Mutating a nanobody against a thioredoxin domain-containing protein

The nanobody covered a patch of helices and loops on a thioredoxin domain-containing protein from leotiomyceta, where two tryptophans, a proline and valines lay among charged side chains. All structures and binding outcomes here were computed, not measured.

Target sequence: MPLKQATLPSDELAKSLVEQAASTQEPQYLVVYASLVRGKSWCPDCQDAEPFVNKKFAGKDAQLIYAGSVSEWRNPSNQWRQEPFNVTNLPTIIKVTSNGKWHKLVESDVYNQKKLDAFVN

Starting nanobody sequence: EVQLVESGGGLVQPGRSLTLSCAASGFISSRTTVGWYRQAPGKQRELVAAIVLDLTDYADSVKGRFTISRDNAKNSIYLQMNSLRPEDTALYYCARIRGSNFDAPYVWGQGTQVTVSS

Co-folded model of the target and the binder:
């Protein structure tokens, strides 16, 4: 099953991730991809990451964000590039731990099986 | 090692056209993200056009006038500039972008000057 796309606005999503990590005492994950153009992410690294991410999060809770078209993403005001997300590279997996800290795995590291396994347990 | 060499700049009158070329010495593919940047005197370098896969994107100031294209067989990238204006005067650079990071290209050409003046 593909990851479920997040439905909350960015400020509410950020708050929800922190609150859920604290209340459940389990890390909360957010996967950020370049948006789809004709069914595929415009970012080749995101395309490469997809099978690794889908397999890794099978049976785990994780949410998905499409960060925008090329033009929306390169805009420095893009909401996912702003605090608290601070995403600067795609793809990015964000991990929010129970102590409220934010950790990231980015670009080709996302489809490096060893690094992905270490990052997501 | 990849090197990028721009050519095709020059002095042209407003309203005219120029085609810039960027020759890459190493392999490029449709998965390579490439952009054209420009820097006018006293201004910061800005992205003008980008191509990734078969998708293109443009700065608002050049939309409808400039077209980026890629010929992977010739390891070349082009910028067709139509309806040139004096504010398009700048040093134009071809650059390779790592993945999605348009703010920090990792390979730059030396640049080619475009001057639009009557």
């Amino acid at each position: 099953m593909p990851l479920k796309q997040a439905t909350l606005p960015s400020d509410e999503l950020a708050k929800s991730l922190v609150e859920q990590a604290a209340s459940t005492q389990e890390p909360q994950y957010l996967v950020v991809y370049a948006s789809l153009v004709r069914g595929k992410s415009w970012c080749p690294d995101c395309q490469d990451a997809e099978p690794f991410v889908n397999k890794k999060f099978a049976g785990k809770d994780a949410q998905l964000i499409y960060a925008g078209s090329v033009s929306e993403w390169r805009n420095p005001s893009n909401q996912w590039r702003q605090e608290p997300f601070n995403v600067t590279n795609l793809p990015t997996i964000i991990k929010v731990t129970s102590n409220g800290k934010w950790h990231k795995l980015v670009e080709s590291d996302v489809y490096n099986q060893k690094k992905l396994d270490a990052f997501v347990n | 090692e990849v090197q990028l060499v721009e050519s095709g700049g020059g002095l042209v009158q407003p309203g005219r056209s120029l085609t810039l070329s960027c020759a890459a010495s190493g392999f490029i593919s449709s998965r390579t993200t490439v952009g054209w940047y420009r820097q006018a005197p006293g201004k910061q370098r800005e992205l003008v056009a980008a191509i990734v896969l078969d998708l293109t994107d443009y700065a608002d100031s050049v939309k409808g006038r400039f077209t980026i294209s890629r010929d992977n067989a010739k390891n070349s990238i082009y910028l067709q500039m139509n309806s040139l204006r004096p504010e398009d005067t700048a040093l134009y650079y071809c650059a390779r972008i790592r993945g999605s990071n348009f703010d920090a290209p990792y390979v730059w050409g030396q640049g080619t000057q475009v001057t639009v003046s009557s």

Numbering ran sequentially along each chain, with no antibody scheme. In the binder's CDR1, R31 paired with target D48. In CDR2, V52, L53 and L55 covered target V37, W42 and P44, while D57 paired with target R74. In CDR3, S100 and F102 lay against target W42 and W73, and D103 paired with target R81. Each candidate was made from the best design so far, called the parent sequence.

Candidate 1 carried D57R and R98K, and by the model's reckoning it was a far weaker binder than the parent sequence. No reliable complex emerged. Binder R98 had only grazed target E107, whereas D57 had formed a salt bridge with target R74. Facing that arginine with another plausibly caused repulsion, though the two mutations were not separated.

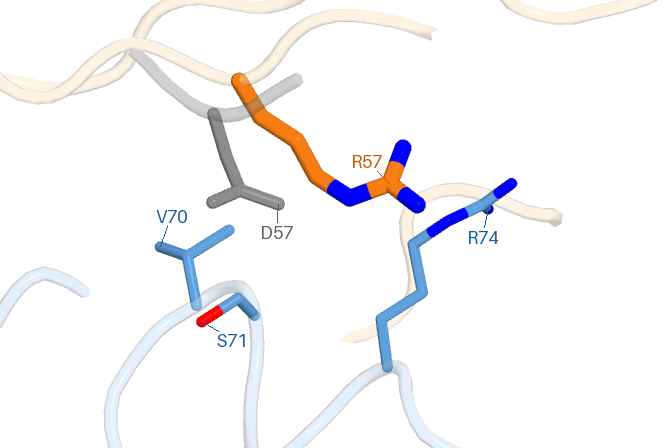
D57R beside target V70, S71 and R74, with the old side chain gray, the new one orange and target residues blue. These views use one predicted model apiece and draw its polar contacts as dashes; the description keeps to bonds found in a majority of the models.

Candidate 2, with A59L, R98S and F102N, underperformed the parent sequence in the prediction. Binder F102 had rested against target W42, V70, W73 and R74. In a shifted pose, the smaller, polar N102 kept target W73 and hydrogen-bonded to R74, R81 and the T88 backbone. The binder's S98 backbone also bonded to target R74, while L59 made no lasting contact. The new polar bonds may not have repaid the lost nonpolar packing.

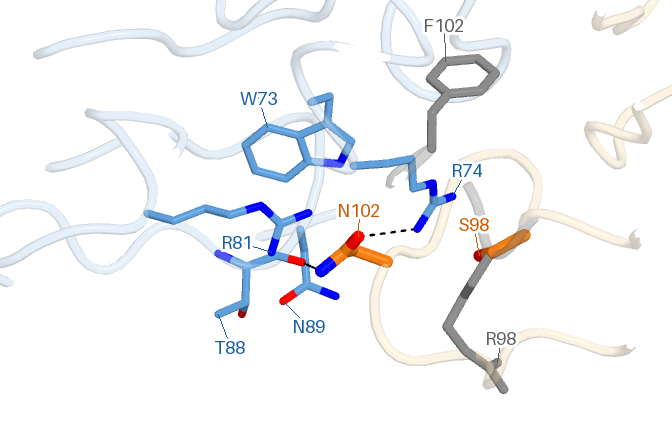
F102N and R98S near target W73, R74, R81 and T88, with the old binder laid onto the new pose.

When R31Y, Y58G and F102M were introduced in candidate 3, predicted binding declined sharply. The model could not place the binder with confidence. The mutations removed the charge facing target D48 and the ring against the target tryptophans, and glycine may have loosened a backbone that had bonded to target R74. Any of these could have contributed.

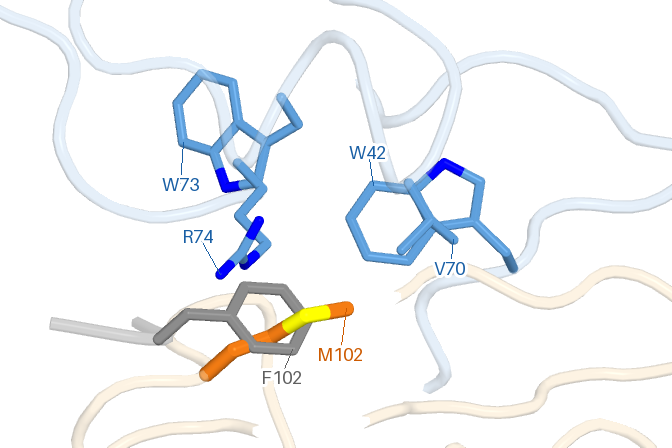
F102M with target W42, V70, W73 and R74.

Candidate 4, bearing S100Y and F102L, was expected to stick to the target less well than the parent sequence. The small binder S100 had hydrogen-bonded to the backbone of target L90. Tyrosine reached further, to target C43, P44 and D45, while binder L102 traded target W42 and V70 for R81 and T88. The pose shifted, perhaps to fit the added bulk, and CDR2 lost contacts with target V37 and W42.

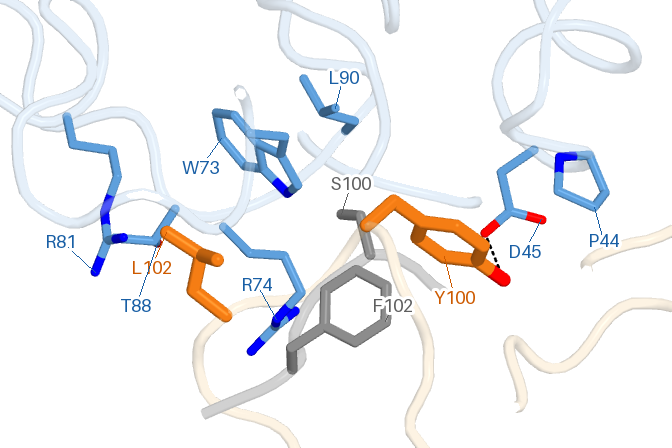
S100Y and F102L among target P44, D45, W73, R81, T88 and L90.

Candidate 5 combined N101L and F102L and was modelled as a far weaker binder than the parent sequence. Binder N101 had only brushed target T88 and N89, and no trustworthy pose showed where the leucines went. Since L102 had found a pose in candidate 4, its effect may have depended on the neighbouring residues.

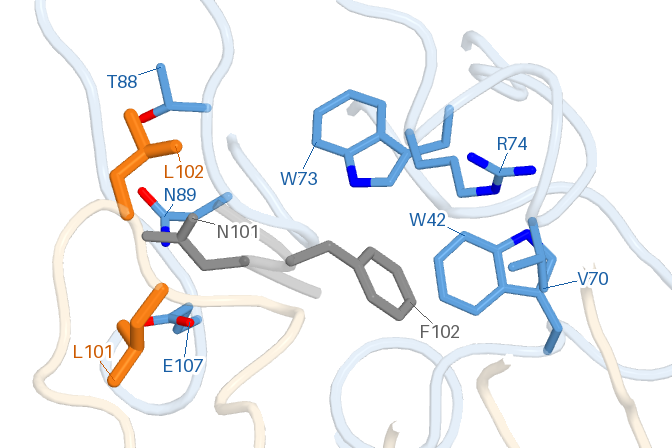
F102L and N101L near target W42, W73, T88 and N89, with the variant laid onto the earlier pose.

With V52M and S100Q, candidate 6 fell short of the parent sequence in computed binding. Binder position 52 moved from target P44 to W42 and V70. Binder Q100 gained a hydrogen bond to target E107 but lost the one to the L90 backbone. Binder D57 and Y58 also lost their bonds to target R74, suggesting that the longer side chains disturbed how CDR2 sat.

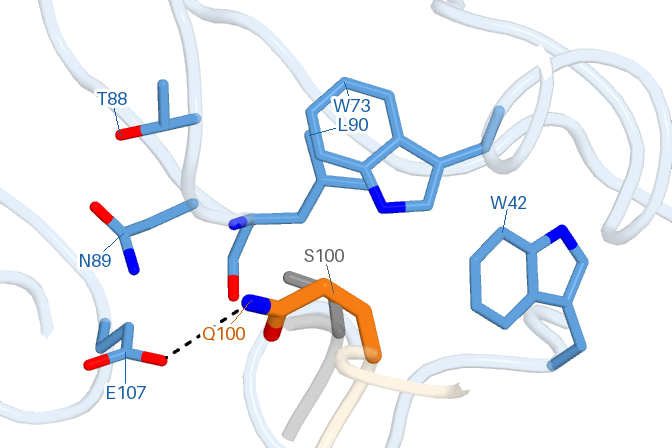
S100Q with target W42, W73, N89, L90 and E107.

Introducing R31Q and L53W in candidate 7 lowered predicted binding. The binder's neutral Q31 could not keep the salt bridge to target D48, and its bulky W53 lay against target K40 instead of W42 and P44. Links to target R74 and R81 were lost too. Both charge pairing and nonpolar fit probably suffered.

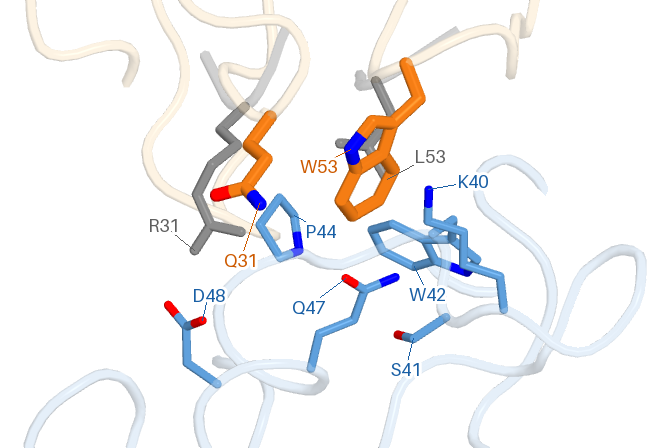
L53W and R31Q beside target K40, W42, P44 and D48.

Candidate 8, bearing R31Q and L55K, was predicted to hold the target far less well than the parent sequence. It had no dependable pose. Besides removing the partner of target D48 again, it put a charge where binder L55 had covered target V37 and W42, a nonpolar spot likely to suit lysine poorly.

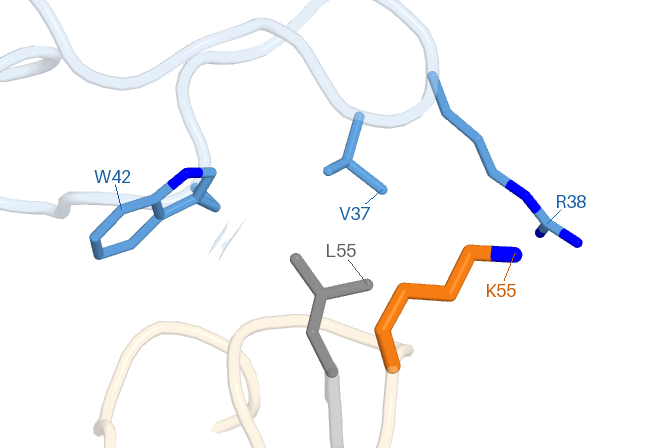
L55K with target V37, R38 and W42.

Candidate 9 carried I28L and T56E, and the model rated it a stronger binder than the parent sequence. Neither position, in CDR1 and CDR2 respectively, touched the target consistently before or after, so the contacts did not explain the gain. Both mutations were carried forward.

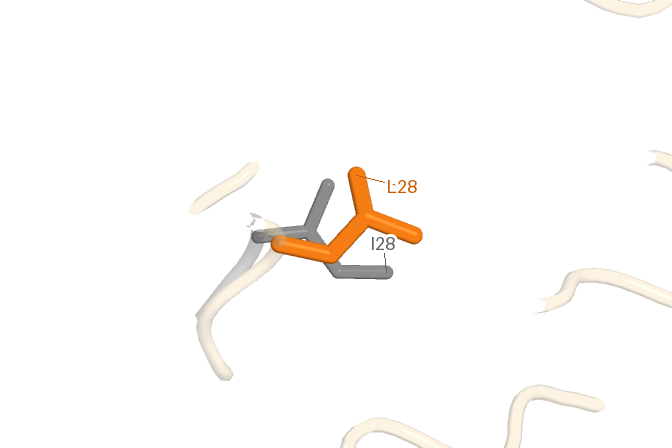
I28L, with no target residue close enough to be drawn.

Candidate 10, with L53F and F102I, underperformed the new parent sequence in the model. Binder F53 kept target P44 but exchanged W42 for Q47. In a shifted pose, binder I102 touched target R81 and bonded to R74 through its own backbone, without the ring's packing on W42, V70 and W73. Reduced cover of the tryptophans was a plausible cost.

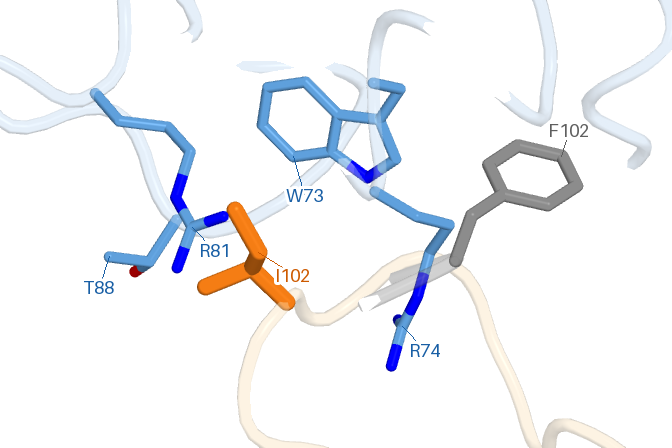
F102I near target W73, R74, R81 and T88, with the old binder laid onto the new pose.

When G99N and S100I entered the parent sequence in candidate 11, computed binding declined. Binder N99 gained hydrogen bonds to target D45 and E107. Binder I100 still lay against both target tryptophans but had no hydroxyl to offer the L90 backbone, and binder F102 left target W42. This stretch of CDR3 seemed to prefer small residues.

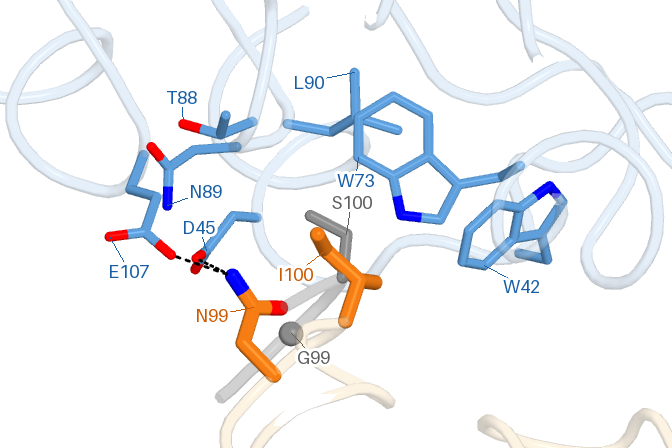
S100I and G99N among target W42, D45, W73, L90 and E107.

Candidate 12, bearing L53F and D57S, was expected to bind less tightly than the parent sequence. Binder F53 again met target P44 and Q47. Binder S57 stayed on target V70 and hydrogen-bonded to S71, but lost R74. A neutral hydroxyl may have been a poor exchange for that salt bridge, although L53F could also have contributed.

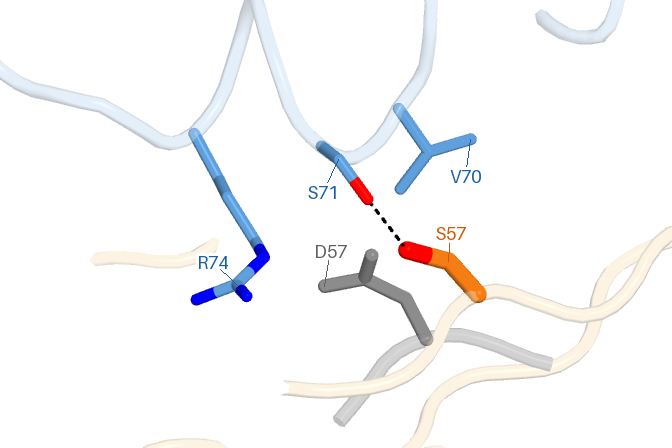
D57S beside target V70, S71 and R74.

Candidate 13 combined R31K, D57S and R98E and was, by the model's estimate, a far weaker binder than the parent sequence. No convincing complex was found. Two of the mutations altered the partners of target D48 and R74, and the third put an acid near target E107, so several charge interactions may have suffered together.

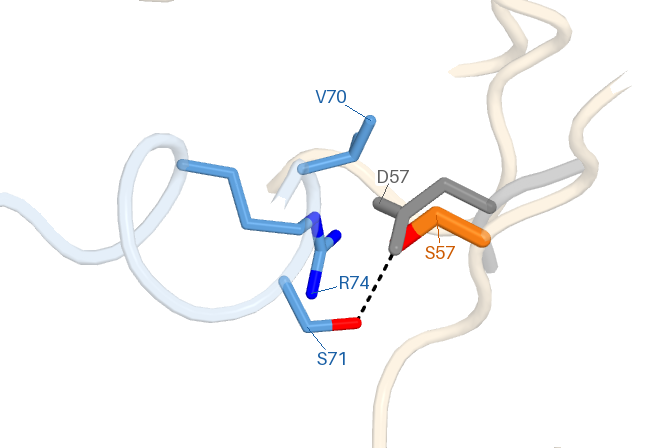
D57S with target V70, S71 and R74.

With D54F, D57S and P105E, candidate 14 fell far behind the parent sequence in predicted binding. Binder F54 spread over target V37, R38, K40 and S41 but gave up a salt bridge to R38. Binder S57 scarcely reached target V70, and position 105 still made no stable contact. Extra packing apparently could not replace two charge pairs.

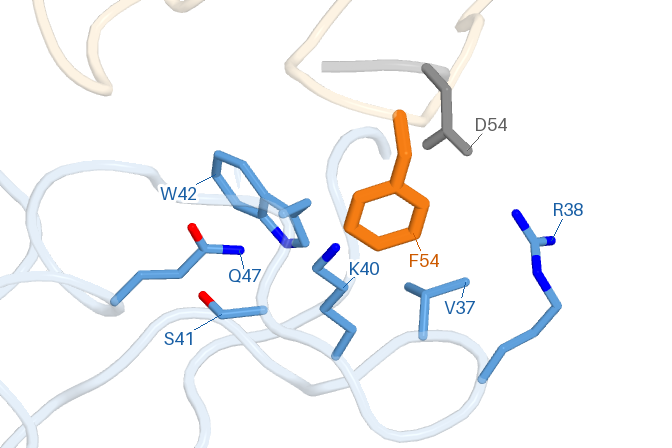
D54F near target V37, R38, K40 and S41.

Introducing F102I and D103L in candidate 15 weakened modelled binding. Of the ring's former partners, binder I102 kept only target R74. Binder L103 lay along target R74, P76 and R81, without the aspartate's salt bridge. As in candidate 10, position 102 had lost target W73, which may have mattered.

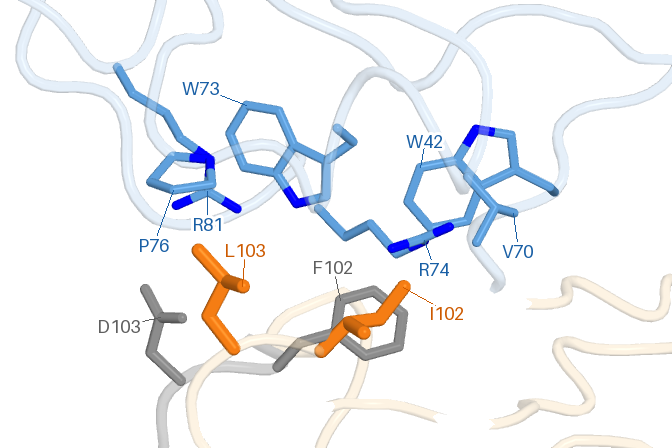
F102I and D103L with target W42, W73, R74, P76 and R81.

Candidate 16, bearing L53F, R98P and F102I, was predicted to stick to the target better than the parent sequence. The pose shifted, with binder P98 resting on target R74 and binder A50 on target V70. Binder I102 now lay against target W73, R81 and T88, with a bond between its backbone and that of T88. Only R98P separated this candidate from candidate 10, so proline made the difference in this background, perhaps by restraining CDR3 in a shape that seated the isoleucine. All three mutations were carried forward.

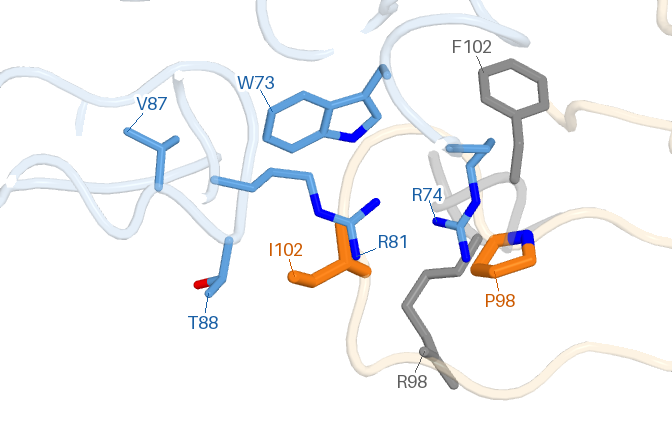
F102I and R98P near target W73, R74, R81 and T88, with the old binder laid onto the new pose.

Candidate 17 carried D103R and A104G, and the model judged it a stronger binder than the parent sequence. Binder D103 had already lost its pairing with target R81, and both it and R103 only grazed target T88. Position 104 made no lasting contact, and three CDR3 hydrogen bonds to the target disappeared, leaving the gain unexplained. Both mutations were kept.

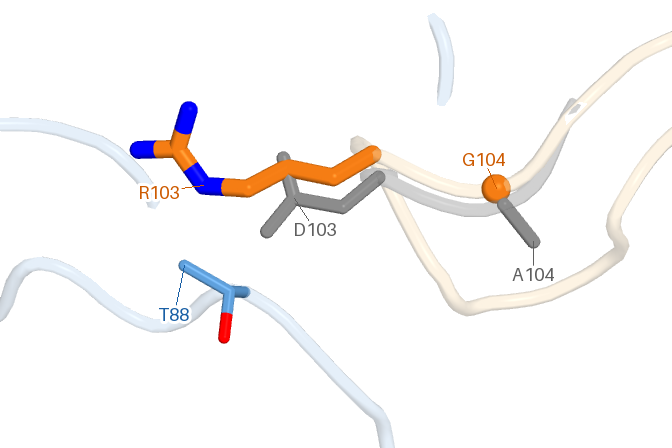
D103R and A104G near target T88.

Candidate 17 was the best overall, predicted to bind far better than the starting nanobody, with a confidently modelled interface. It carried I28L, L53F, T56E, R98P, F102I, D103R and A104G.

Final sequence: EVQLVESGGGLVQPGRSLTLSCAASGFLSSRTTVGWYRQAPGKQRELVAAIVFDLEDYADSVKGRFTISRDNAKNSIYLQMNSLRPEDTALYYCARIPGSNIRGPYVWGQGTQVTVSS

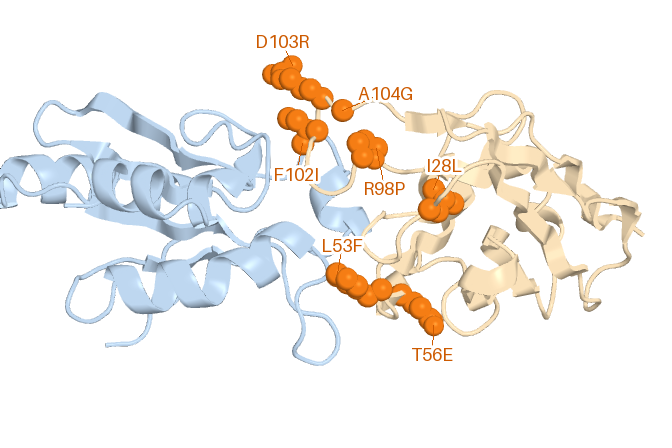
The final complex, with the target pale blue, the binder pale orange and side chains that differ from the start as orange spheres.

Overall, the predictions favored nonpolar contacts bordered by matched charges, though mutations came in groups and most single-position preferences remained inferences. Nonpolar binder residues at 52, 53 and 55 covered target V37, W42 and P44. Beside them, binder R31 paired with target D48, and binder D54 with target R38. Aspartate was also favored at binder position 57, where it ended up hydrogen-bonding to target S69 and S71 instead of pairing with R74.

In CDR3, the predictions favored a small G99 and S100, with the serine bonding to the backbone of target L90, and a nonpolar residue at 102 seated on target W73: phenylalanine in the starting pose, or isoleucine when accompanied by binder P98 against target R74. They disfavored candidates that replaced binder R31, D54 or D57, put a charge at 55, enlarged 100, or changed F102 without that proline.